User: The target is an Imm6 family immunity protein from Bacillales.

Target sequence: MDQFNNLSVDAKVVYLLSLSESIIPNISQSAGYKIAVESLEEAWKWVKFKNIEAHNLYLYLENMDEQDIMTYTQLEDDCDKEKVWICIGNALAYIIREAYHYEKKAIFLKKLRVLMMRQLKVL

Starting nanobody binder, numbered sequentially along the chain: QVQLVESGGGLVQAEGSLRLSCLVSGDTFRALGMGWYRQAPGKQREFVARIFIDDRAEYADSVRGRFTISKDNSKKTLYLQMGSLQPEDTAVYYCRLFAFPPYWGQGTQVTVSS

Predicted complex (target, then binder):
């Protein structure tokens, strides 16, 4: 517990993705397995390159077509497999939340840089 | 242990307005956004509006331009401003927290008379 909490955000994301990959084979025969695999691939791209929009990651968790982790978790009738779905869903939810925070911080820093450049021009 | 309490429903004449509120309590650490759904008698629950943690708002086509979703983080309250109400907007309106698993309020009745 304490060791995880001391990790950087990126290290926490890598840890959660590694755990998710270790357990995802247990749902390889479940409906929606392909969607779960894709979600982890996209989350890996986000942590490595920050080139995936947070909202696009969210759509793997829940979307209007009901081809998402939330729906496939509810459809799973095997108790042990349902726990795997829940673990992956919670890992993805954490990553999505951090991706939203990353985007908000980037917007703020861009606005601050513009303000600072305006001040320098006045001087 | 998250609780959602809706209020502000009632009876209103067509072309009228209502403001729904949803008070959120408990730990919302994992929440990705909030939204409103509605269910008319004999119909499936349908999406109305949602607002994400980055303040992006999305609306069902049937309410776009008439309804506005907003939030007040200091009051832990989600709002739905409903304008130009029509009888087909009659439904039980539910507040939803976008978490895994999701949380739902108990609903508030909106009735629009012709």
């Amino acid at each position: 517990m304490d060791q995880f909490n001391n990790l950087s955000v990126d290290a926490k994301v890598v840890y959660l993705l590694s755990l998710s990959e270790s357990i995802i084979p247990n749902i390889s025969q479940s409906a929606g397995y392909k969607i779960a695999v894709e979600s982890l691939e996209e989350a890996w791209k986000w942590v490595k390159f920050k080139n995936i929009e947070a909202h696009n990651l969210y759509l793997y968790l829940e979307n209007m077509d009901e081809q998402d982790i939330m729906t496939y978790t509810q459809l799973e009738d095997d108790c042990d497999k349902e726990k795997v779905w829940i673990c992956i869903g919670n890992a993805l939810a954490y990553i999505i939340r951090e991706a939203y925070h990353y985007e908000k911080k980037a917007i703020f820093l861009k606005k601050l840089r513009v303000l600072m450049m305006r001040q320098l021009k006045v001087l | 242990q998250v609780q959602l309490v809706e209020s502000g429903g009632g009876l209103v004449q067509a072309e009228g307005s209502l403001r729904l509120s949803c008070l959120v309590s408990g730990d919302t650490f994992r929440a990705l956004g909030m939204g409103w759904y509605r269910q008319a008698p004999g119909k499936q629950r349908e999406f109305v509006a949602r607002i994400f943690i980055d303040d992006r708002a999305e609306y069902a086509d049937s309410v776009r331009g008439r309804f506005t979703i907003s939030k007040d983080n200091s009051k832990k309250t989600l709002y739905l401003q409903m304008g130009s109400l029509q009888p087909e907007d009659t439904a039980v309106y539910y507040c939803r927290l976008f978490a895994f698993p999701p949380y739902w309020g108990q609903g508030t009745q909106v009735t629009v008379s012709s």

Reply: Every structure and binding outcome here is a prediction from modeled complexes of target and binder, not a measurement.

User: The first step changes binder Leu32 to Met and Ala99 to Val. Is predicted binding stronger or weaker?

Reply: Weaker, so the starting sequence remains the working design. In CDR1, Leu32 rests against target Tyr58, Ala93, Ile96 and Arg97. Methionine reaches target Leu61 but gives up Arg97, as does binder Phe29. In CDR3, Val99 loses alanine's faint contact with target Met70. Either mutation could be responsible.

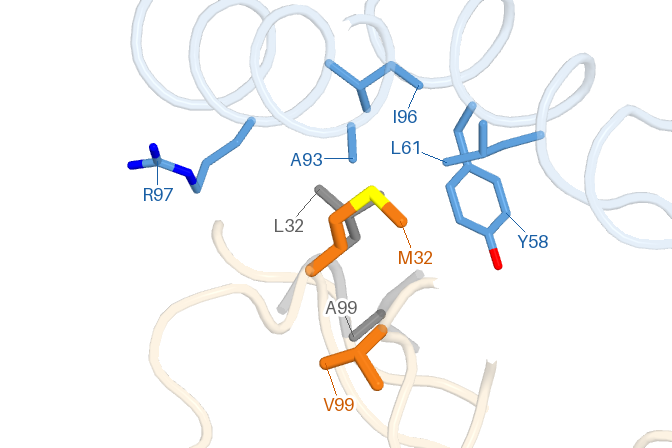
Leu32 to Met and Ala99 to Val, with old side chains gray, new ones orange, and target Tyr58, Leu61, Ala93, Ile96 and Arg97 blue. Each close-up shows one of several predicted models, with close polar atoms joined by dashes; the text follows the consensus of the predictions, so the two can differ.

User: Is predicted binding lower or higher after Phe29 to Glu and Leu32 to Arg?

Reply: Much lower, and both are dropped. Binder Phe29 lies against target Arg97 and makes a backbone hydrogen bond to it, but the variant cannot be placed reliably. One possibility is that arginine suits leucine's largely nonpolar site poorly, especially beside the target's positive Arg97.

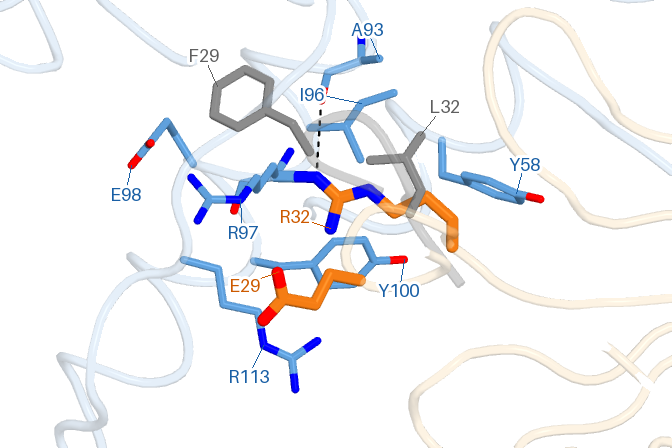
Leu32 to Arg and Phe29 to Glu, with target residues including Tyr58, Ala93, Ile96 and Arg97.

User: What happens to affinity when Gly33 to Val is introduced?

Reply: Predicted affinity rises, and Val33 joins the working design. Glycine makes no lasting contact from this CDR1 position, whereas valine meets target Tyr58, probably giving the ring a nonpolar surface to lean on. Its neighbors adjust: binder Leu32 trades target Tyr58 for Tyr100, binder Arg30 gains a backbone hydrogen bond to target Arg97, and binder Arg56 hydrogen-bonds to target His55. Binder Phe29 and Phe100 stop packing against target Arg97 and Thr73, respectively.

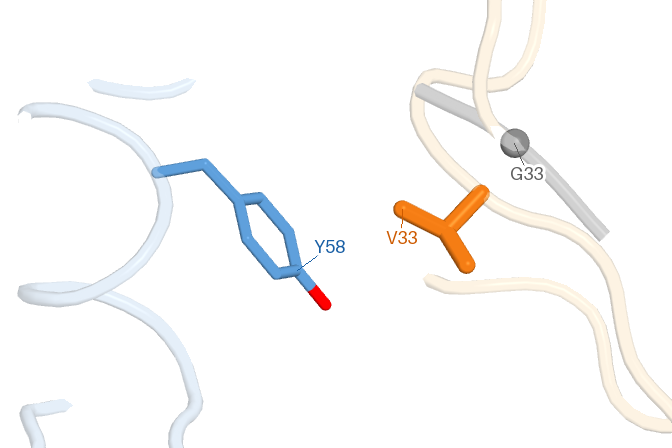
Gly33 to Val, with target Tyr58.

User: Give me a call on Arg96 to Tyr: keep, cut, or indifferent?

Reply: Cut; predicted binding worsens. Arg96, in the binder's CDR3, forms a salt bridge with target Glu62. Tyrosine still touches that glutamate and hydrogen-bonds to it, which suggests that a neutral partner cannot fully replace arginine's charge pairing.

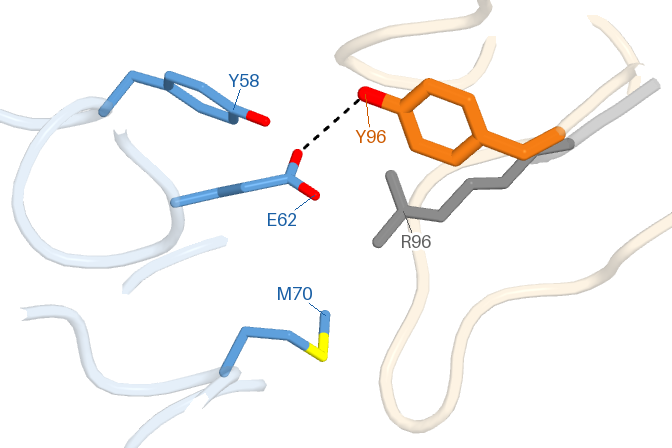
Arg96 to Tyr, with target Tyr58, Glu62 and Met70.

User: If the working design acquires Arg96 to Gln and Phe100 to Met, which way does binding move?

Reply: Downward, by prediction, so neither stays. Gln96 lets go of target Glu62, although binder Arg50 picks up a salt bridge there. In CDR3, Phe100 sits among target Leu61, Ile69, Met70 and Gly89; methionine exchanges Leu61 and Ile69 for Thr73 and Asn90. Binder Phe98 also comes away from target Tyr58 and Glu62, so several losses may contribute.

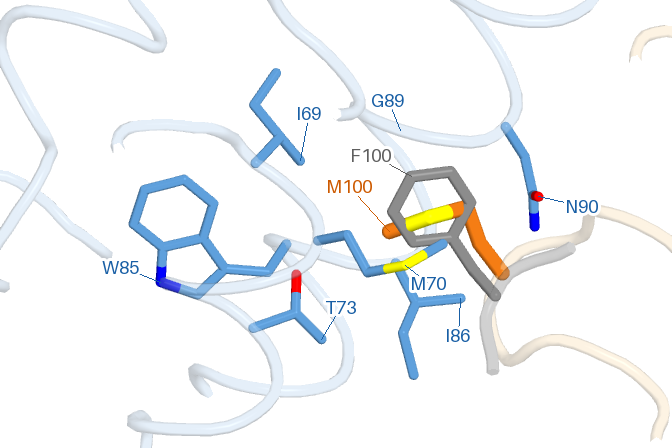
Phe100 to Met, with target residues including Ile69, Met70, Thr73, Gly89 and Asn90.

User: Consider Leu32 to Phe with Arg50 to Tyr. Does that raise, lower, or preserve binding?

Reply: It lowers predicted binding sharply, and the pair is discarded. Leu32 nestles against target Ala93, Ile96, Arg97 and Tyr100, while Arg50 in CDR2 grazes target Tyr58 and Glu62. No dependable arrangement emerges for the variant, so crowding by the new rings is only a guess.

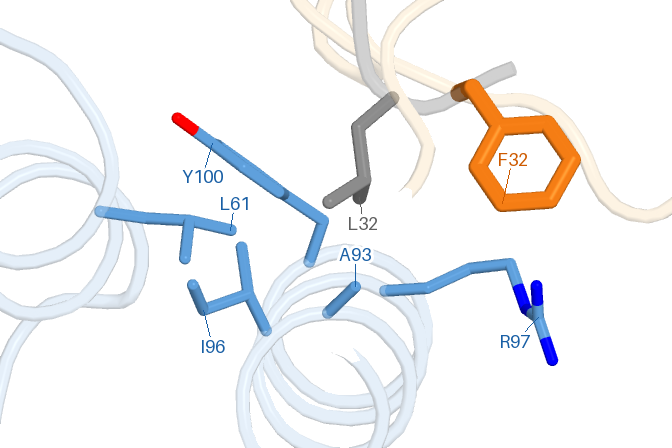
Leu32 to Phe, with target Leu61, Ala93, Ile96, Arg97 and Tyr100.

User: Pick the word for binding with Arg30 to Lys and Arg96 to Glu: stronger or weaker?

Reply: Weaker in the prediction, leaving the working design as it is. Arg30 in CDR1 packs against target Arg97 and makes a backbone hydrogen bond despite their like charges; lysine only brushes it. Glu96 replaces the salt bridge with a negative charge beside target Glu62. That repulsion is a plausible cause, though this step does not isolate it.

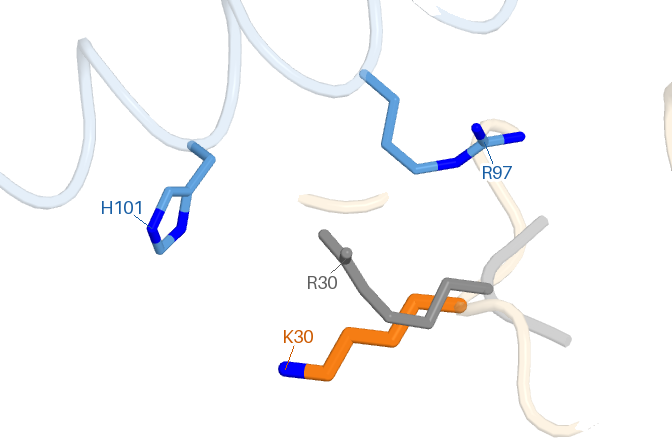
Arg30 to Lys, with target Arg97 and His101.

User: Is binding lower or higher after Arg96 to Lys and Phe100 to Tyr?

Reply: Far lower, as modeled, so neither carries forward. The contacts do not explain it: Lys96 retains the salt bridge to target Glu62, and the binder's new tyrosine keeps target Leu61, Ile69, Met70 and Gly89 while adding Ile86. Burying a hydroxyl among nonpolar groups may be costly, or lysine may be a poor substitute for arginine.

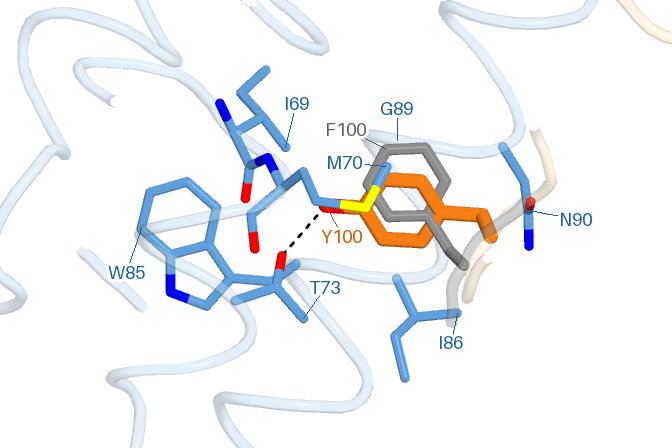
Binder Phe100 to Tyr, with target residues including Ile69, Met70, Ile86 and Gly89.

User: What does binder Glu58 to Thr do to affinity?

Reply: Computed affinity falls, so glutamate stays. This CDR2 residue only skims target His55, and the shorter, neutral threonine has no consistent target contact. So small a contact change does not clearly account for the result.

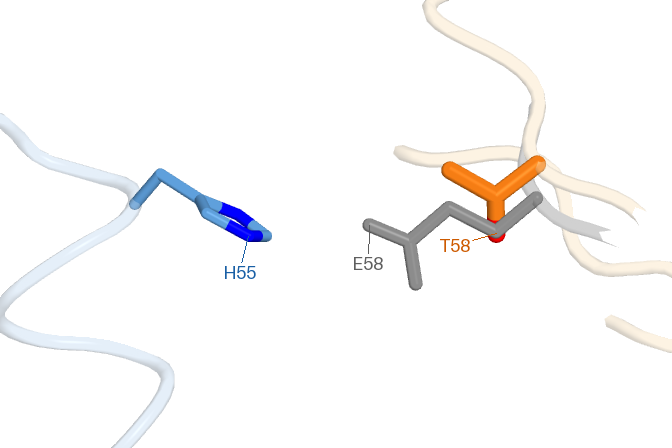
Binder Glu58 to Thr, with target His55.

User: Keep, cut, or indifferent on Phe98 to Leu with Phe100 to Trp?

Reply: Cut; binding is expected to worsen. In CDR3, Phe98 spans target Tyr58, Leu61, Glu62 and Met70, while leucine retains only Glu62 and Met70. Trp100 keeps phenylalanine's partners and adds target Asn90. Its larger ring may fit less comfortably, but the mutations' effects cannot be separated.

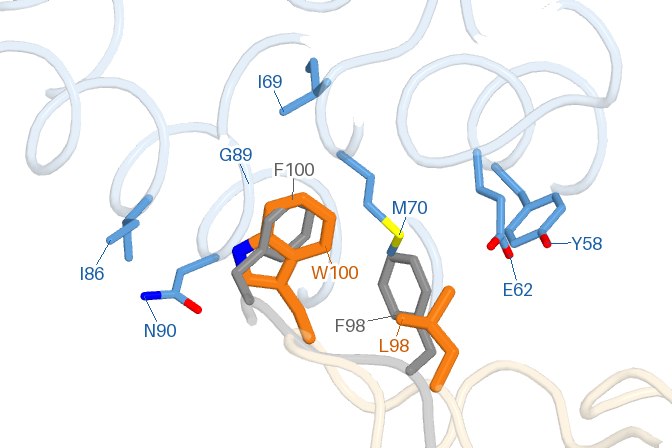
Phe100 to Trp and Phe98 to Leu, with target residues including Tyr58, Glu62, Met70 and Asn90.

User: Suppose the working design takes on Phe29 to Asn and Arg30 to Glu. Where does binding go?

Reply: Upward, the predictions say, and both are adopted. Neither residue at binder position 29 holds a contact with the target. Glu30 preserves the packing and backbone hydrogen bond with target Arg97 while removing a positive charge beside it, though binder Ile53 loses its contact with that arginine. Relief of repulsion may help, as may replacing an idle hydrophobic ring.

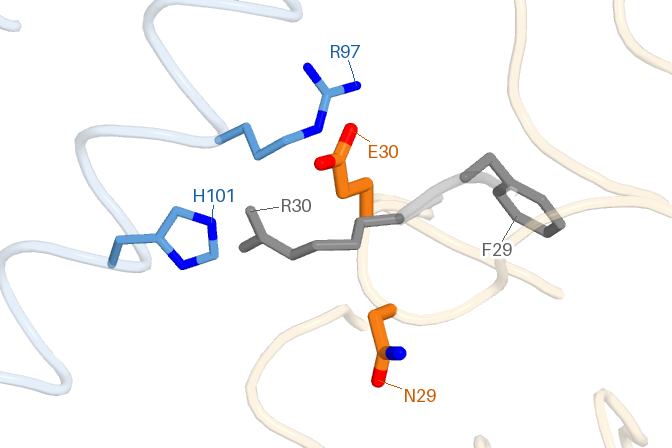
Arg30 to Glu and Phe29 to Asn, with target Arg97 and His101.

User: Consider Asp54 to Asn and Phe98 to Val. Do they raise, lower, or preserve binding?

Reply: They raise predicted binding, and both enter the working design. In CDR2, Asn54 still leans on target Tyr100, without aspartate's negative charge near target Glu103. Val98 keeps only glancing contact with target Tyr58, Glu62 and Met70. Meanwhile, binder Arg50 gains a salt bridge to target Glu62 and binder Ile53 regains target Arg97, while binder Glu30 loses its packing on Arg97 and binder Glu58 a hydrogen bond to target His55. Better charge matching may outweigh those losses, but neither mutation earns the credit alone.

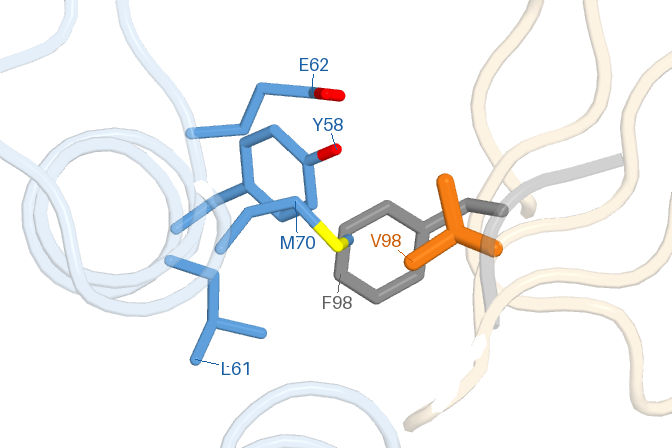
Phe98 to Val, with target Tyr58, Leu61, Glu62 and Met70.

User: Stronger or weaker with Val33 to Leu and Phe52 to Gln?

Reply: Predicted binding is much weaker, so both are rejected. Val33 touches target Tyr58, and Phe52 in CDR2 covers both that ring and target His55. In the variant the binder shifts: Leu33 meets target Lys111, and Gln52 hydrogen-bonds to target His55. Binder Arg45 gains a salt bridge to target Glu66, but binder Leu32 leaves target Ala93, Ile96 and Arg97. The packing around Tyr58 may therefore help hold the binder in position.

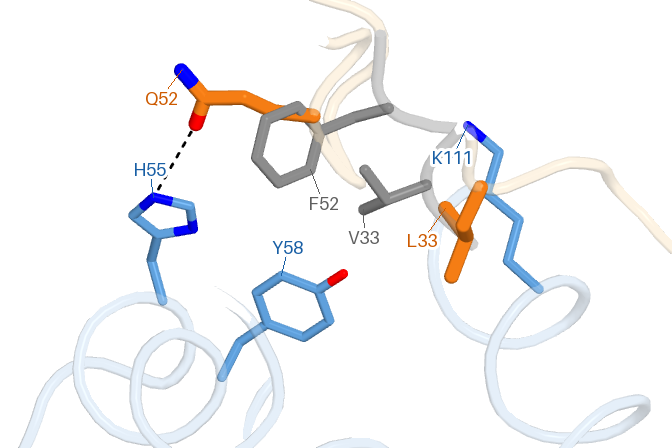
Phe52 to Gln and Val33 to Leu, with the old binder overlaid on the new pose beside target His55, Tyr58 and Lys111.

User: Is binding lower or higher after Glu30 to Phe and Leu32 to Ile?

Reply: Neither; it is predicted to be about the same, and the working design is unchanged. Phe30 meets target Tyr94, replacing glutamate's light contact with Arg97 and His101. Ile32 keeps target Tyr58, Ala93, Ile96 and Arg97 but loses Tyr100, while binder Asn29 gains a backbone hydrogen bond to target Arg97. The gains and losses may cancel.

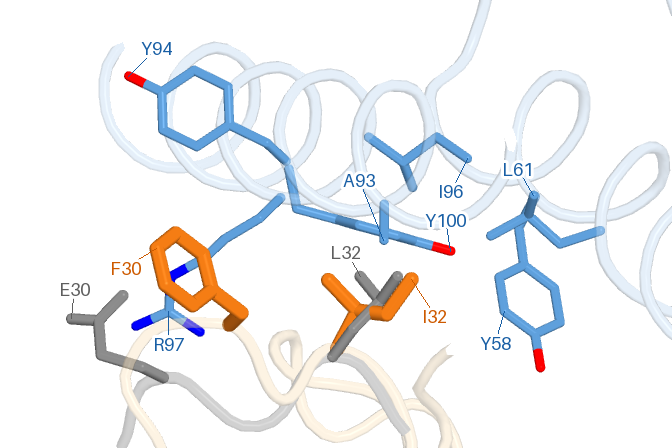
Leu32 to Ile and Glu30 to Phe, with target residues including Tyr58, Tyr94, Ile96, Arg97 and Tyr100.

User: What happens to affinity with Phe52 to Asp and Arg56 to Lys?

Reply: Modeled affinity falls steeply, and neither is retained. Asp52 contacts target Tyr100 instead of His55 and Tyr58. Lys56, also in CDR2, loses arginine's packing and hydrogen bond with target His55. Binder Leu32 loses target Tyr100, though binder Phe100 gains target Thr73. Releasing His55 from both positions probably contributes.

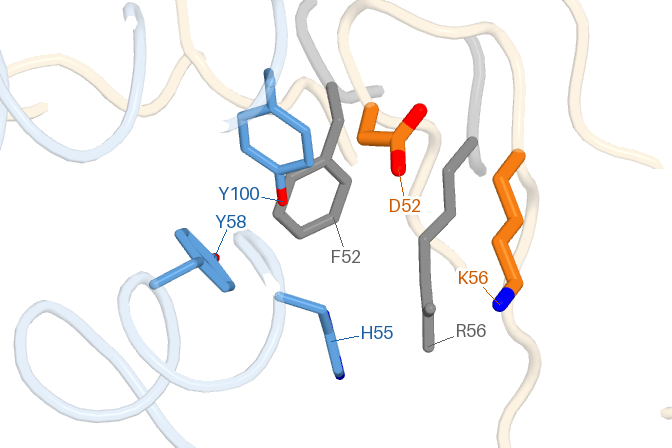
Phe52 to Asp and Arg56 to Lys, with target His55, Tyr58 and Tyr100.

User: What is your call on binder Glu58 to Leu with Arg96 to Gly: keep, cut, or indifferent?

Reply: Cut; predicted binding worsens greatly. The variant's placement is too uncertain to assign contacts. Glu58 only lightly touches target His55, whereas Arg96 makes a salt bridge to target Glu62 that glycine cannot form. Single mutations at both positions also weaken predicted binding, so both may matter here.

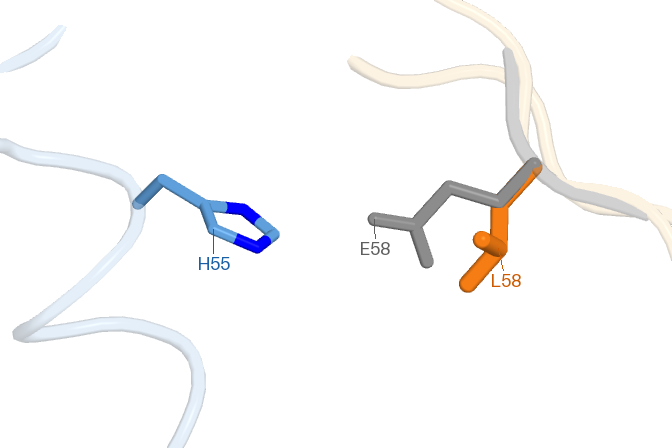
Binder Glu58 to Leu, with the variant overlaid on the earlier design's pose beside target His55.

User: If the working design acquires Phe52 to Asn and Val98 to Ile, which direction does binding move?

Reply: Far downward, by prediction, so both are left out. No trustworthy pose is available for the variant. Asparagine removes the ring that lies against target His55 and Tyr58, while isoleucine enlarges a side chain just within reach of target Tyr58, Glu62 and Met70. Losing the ring seems the likelier cause, given the other steps that replace Phe52.

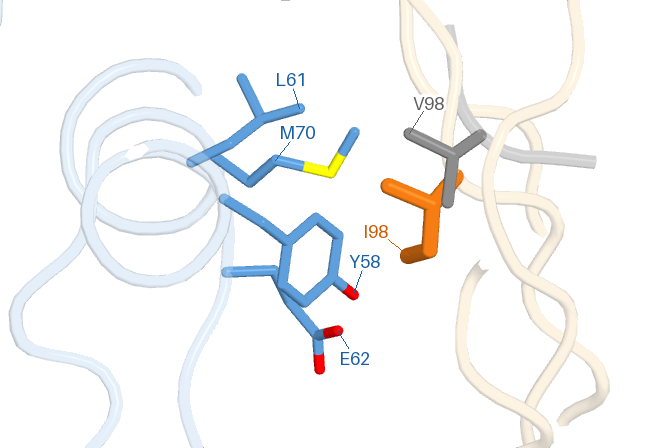
Val98 to Ile, with target Tyr58, Leu61, Glu62 and Met70.

User: Which design is best overall?

Reply: The working design carrying Phe29 to Asn, Arg30 to Glu, Gly33 to Val, Asp54 to Asn and Phe98 to Val. It is predicted to bind far better than the start, with a confidently modeled interface.

Final sequence: QVQLVESGGGLVQAEGSLRLSCLVSGDTNEALVMGWYRQAPGKQREFVARIFINDRAEYADSVRGRFTISKDNSKKTLYLQMGSLQPEDTAVYYCRLVAFPPYWGQGTQVTVSS

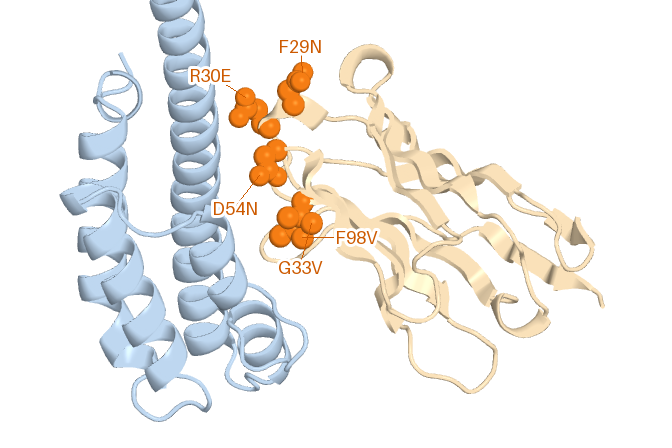
The whole final complex, with the target pale blue, the binder pale orange, and side chains that differ from the start as orange spheres.

User: What does this target want from a binder?

Reply: The predictions favor nonpolar side chains of suitable size against its helices. Binder Leu32 covers target Tyr58, Ala93, Ile96, Arg97 and Tyr100, with binder Ile53 alongside. Binder Val33, the only gain isolated by a single mutation, supports target Tyr58. Binder Phe52 spans target Tyr58 and His55, and binder Arg56 hydrogen-bonds to that histidine. Binder Phe100 occupies the patch around target Leu61, Ile69, Met70 and Ile86, with a backbone hydrogen bond to target Asn90.

They also favor matched charges: binder Arg96 and Arg50 facing target Glu62, glutamate at binder position 30 near target Arg97, and neutral asparagine at 54 near target Glu103. A small valine is accommodated at binder position 98.

On the binder, the predictions argue against replacing Arg96 or Glu58. They also disfavor polar residues at 52, arginine, methionine or phenylalanine at 32, where isoleucine appears tolerable, and methionine, tyrosine or tryptophan at 100. The preferences at 30, 32, 52, 54, 98 and 100, like that for Arg50, rest on paired mutations and are less certain.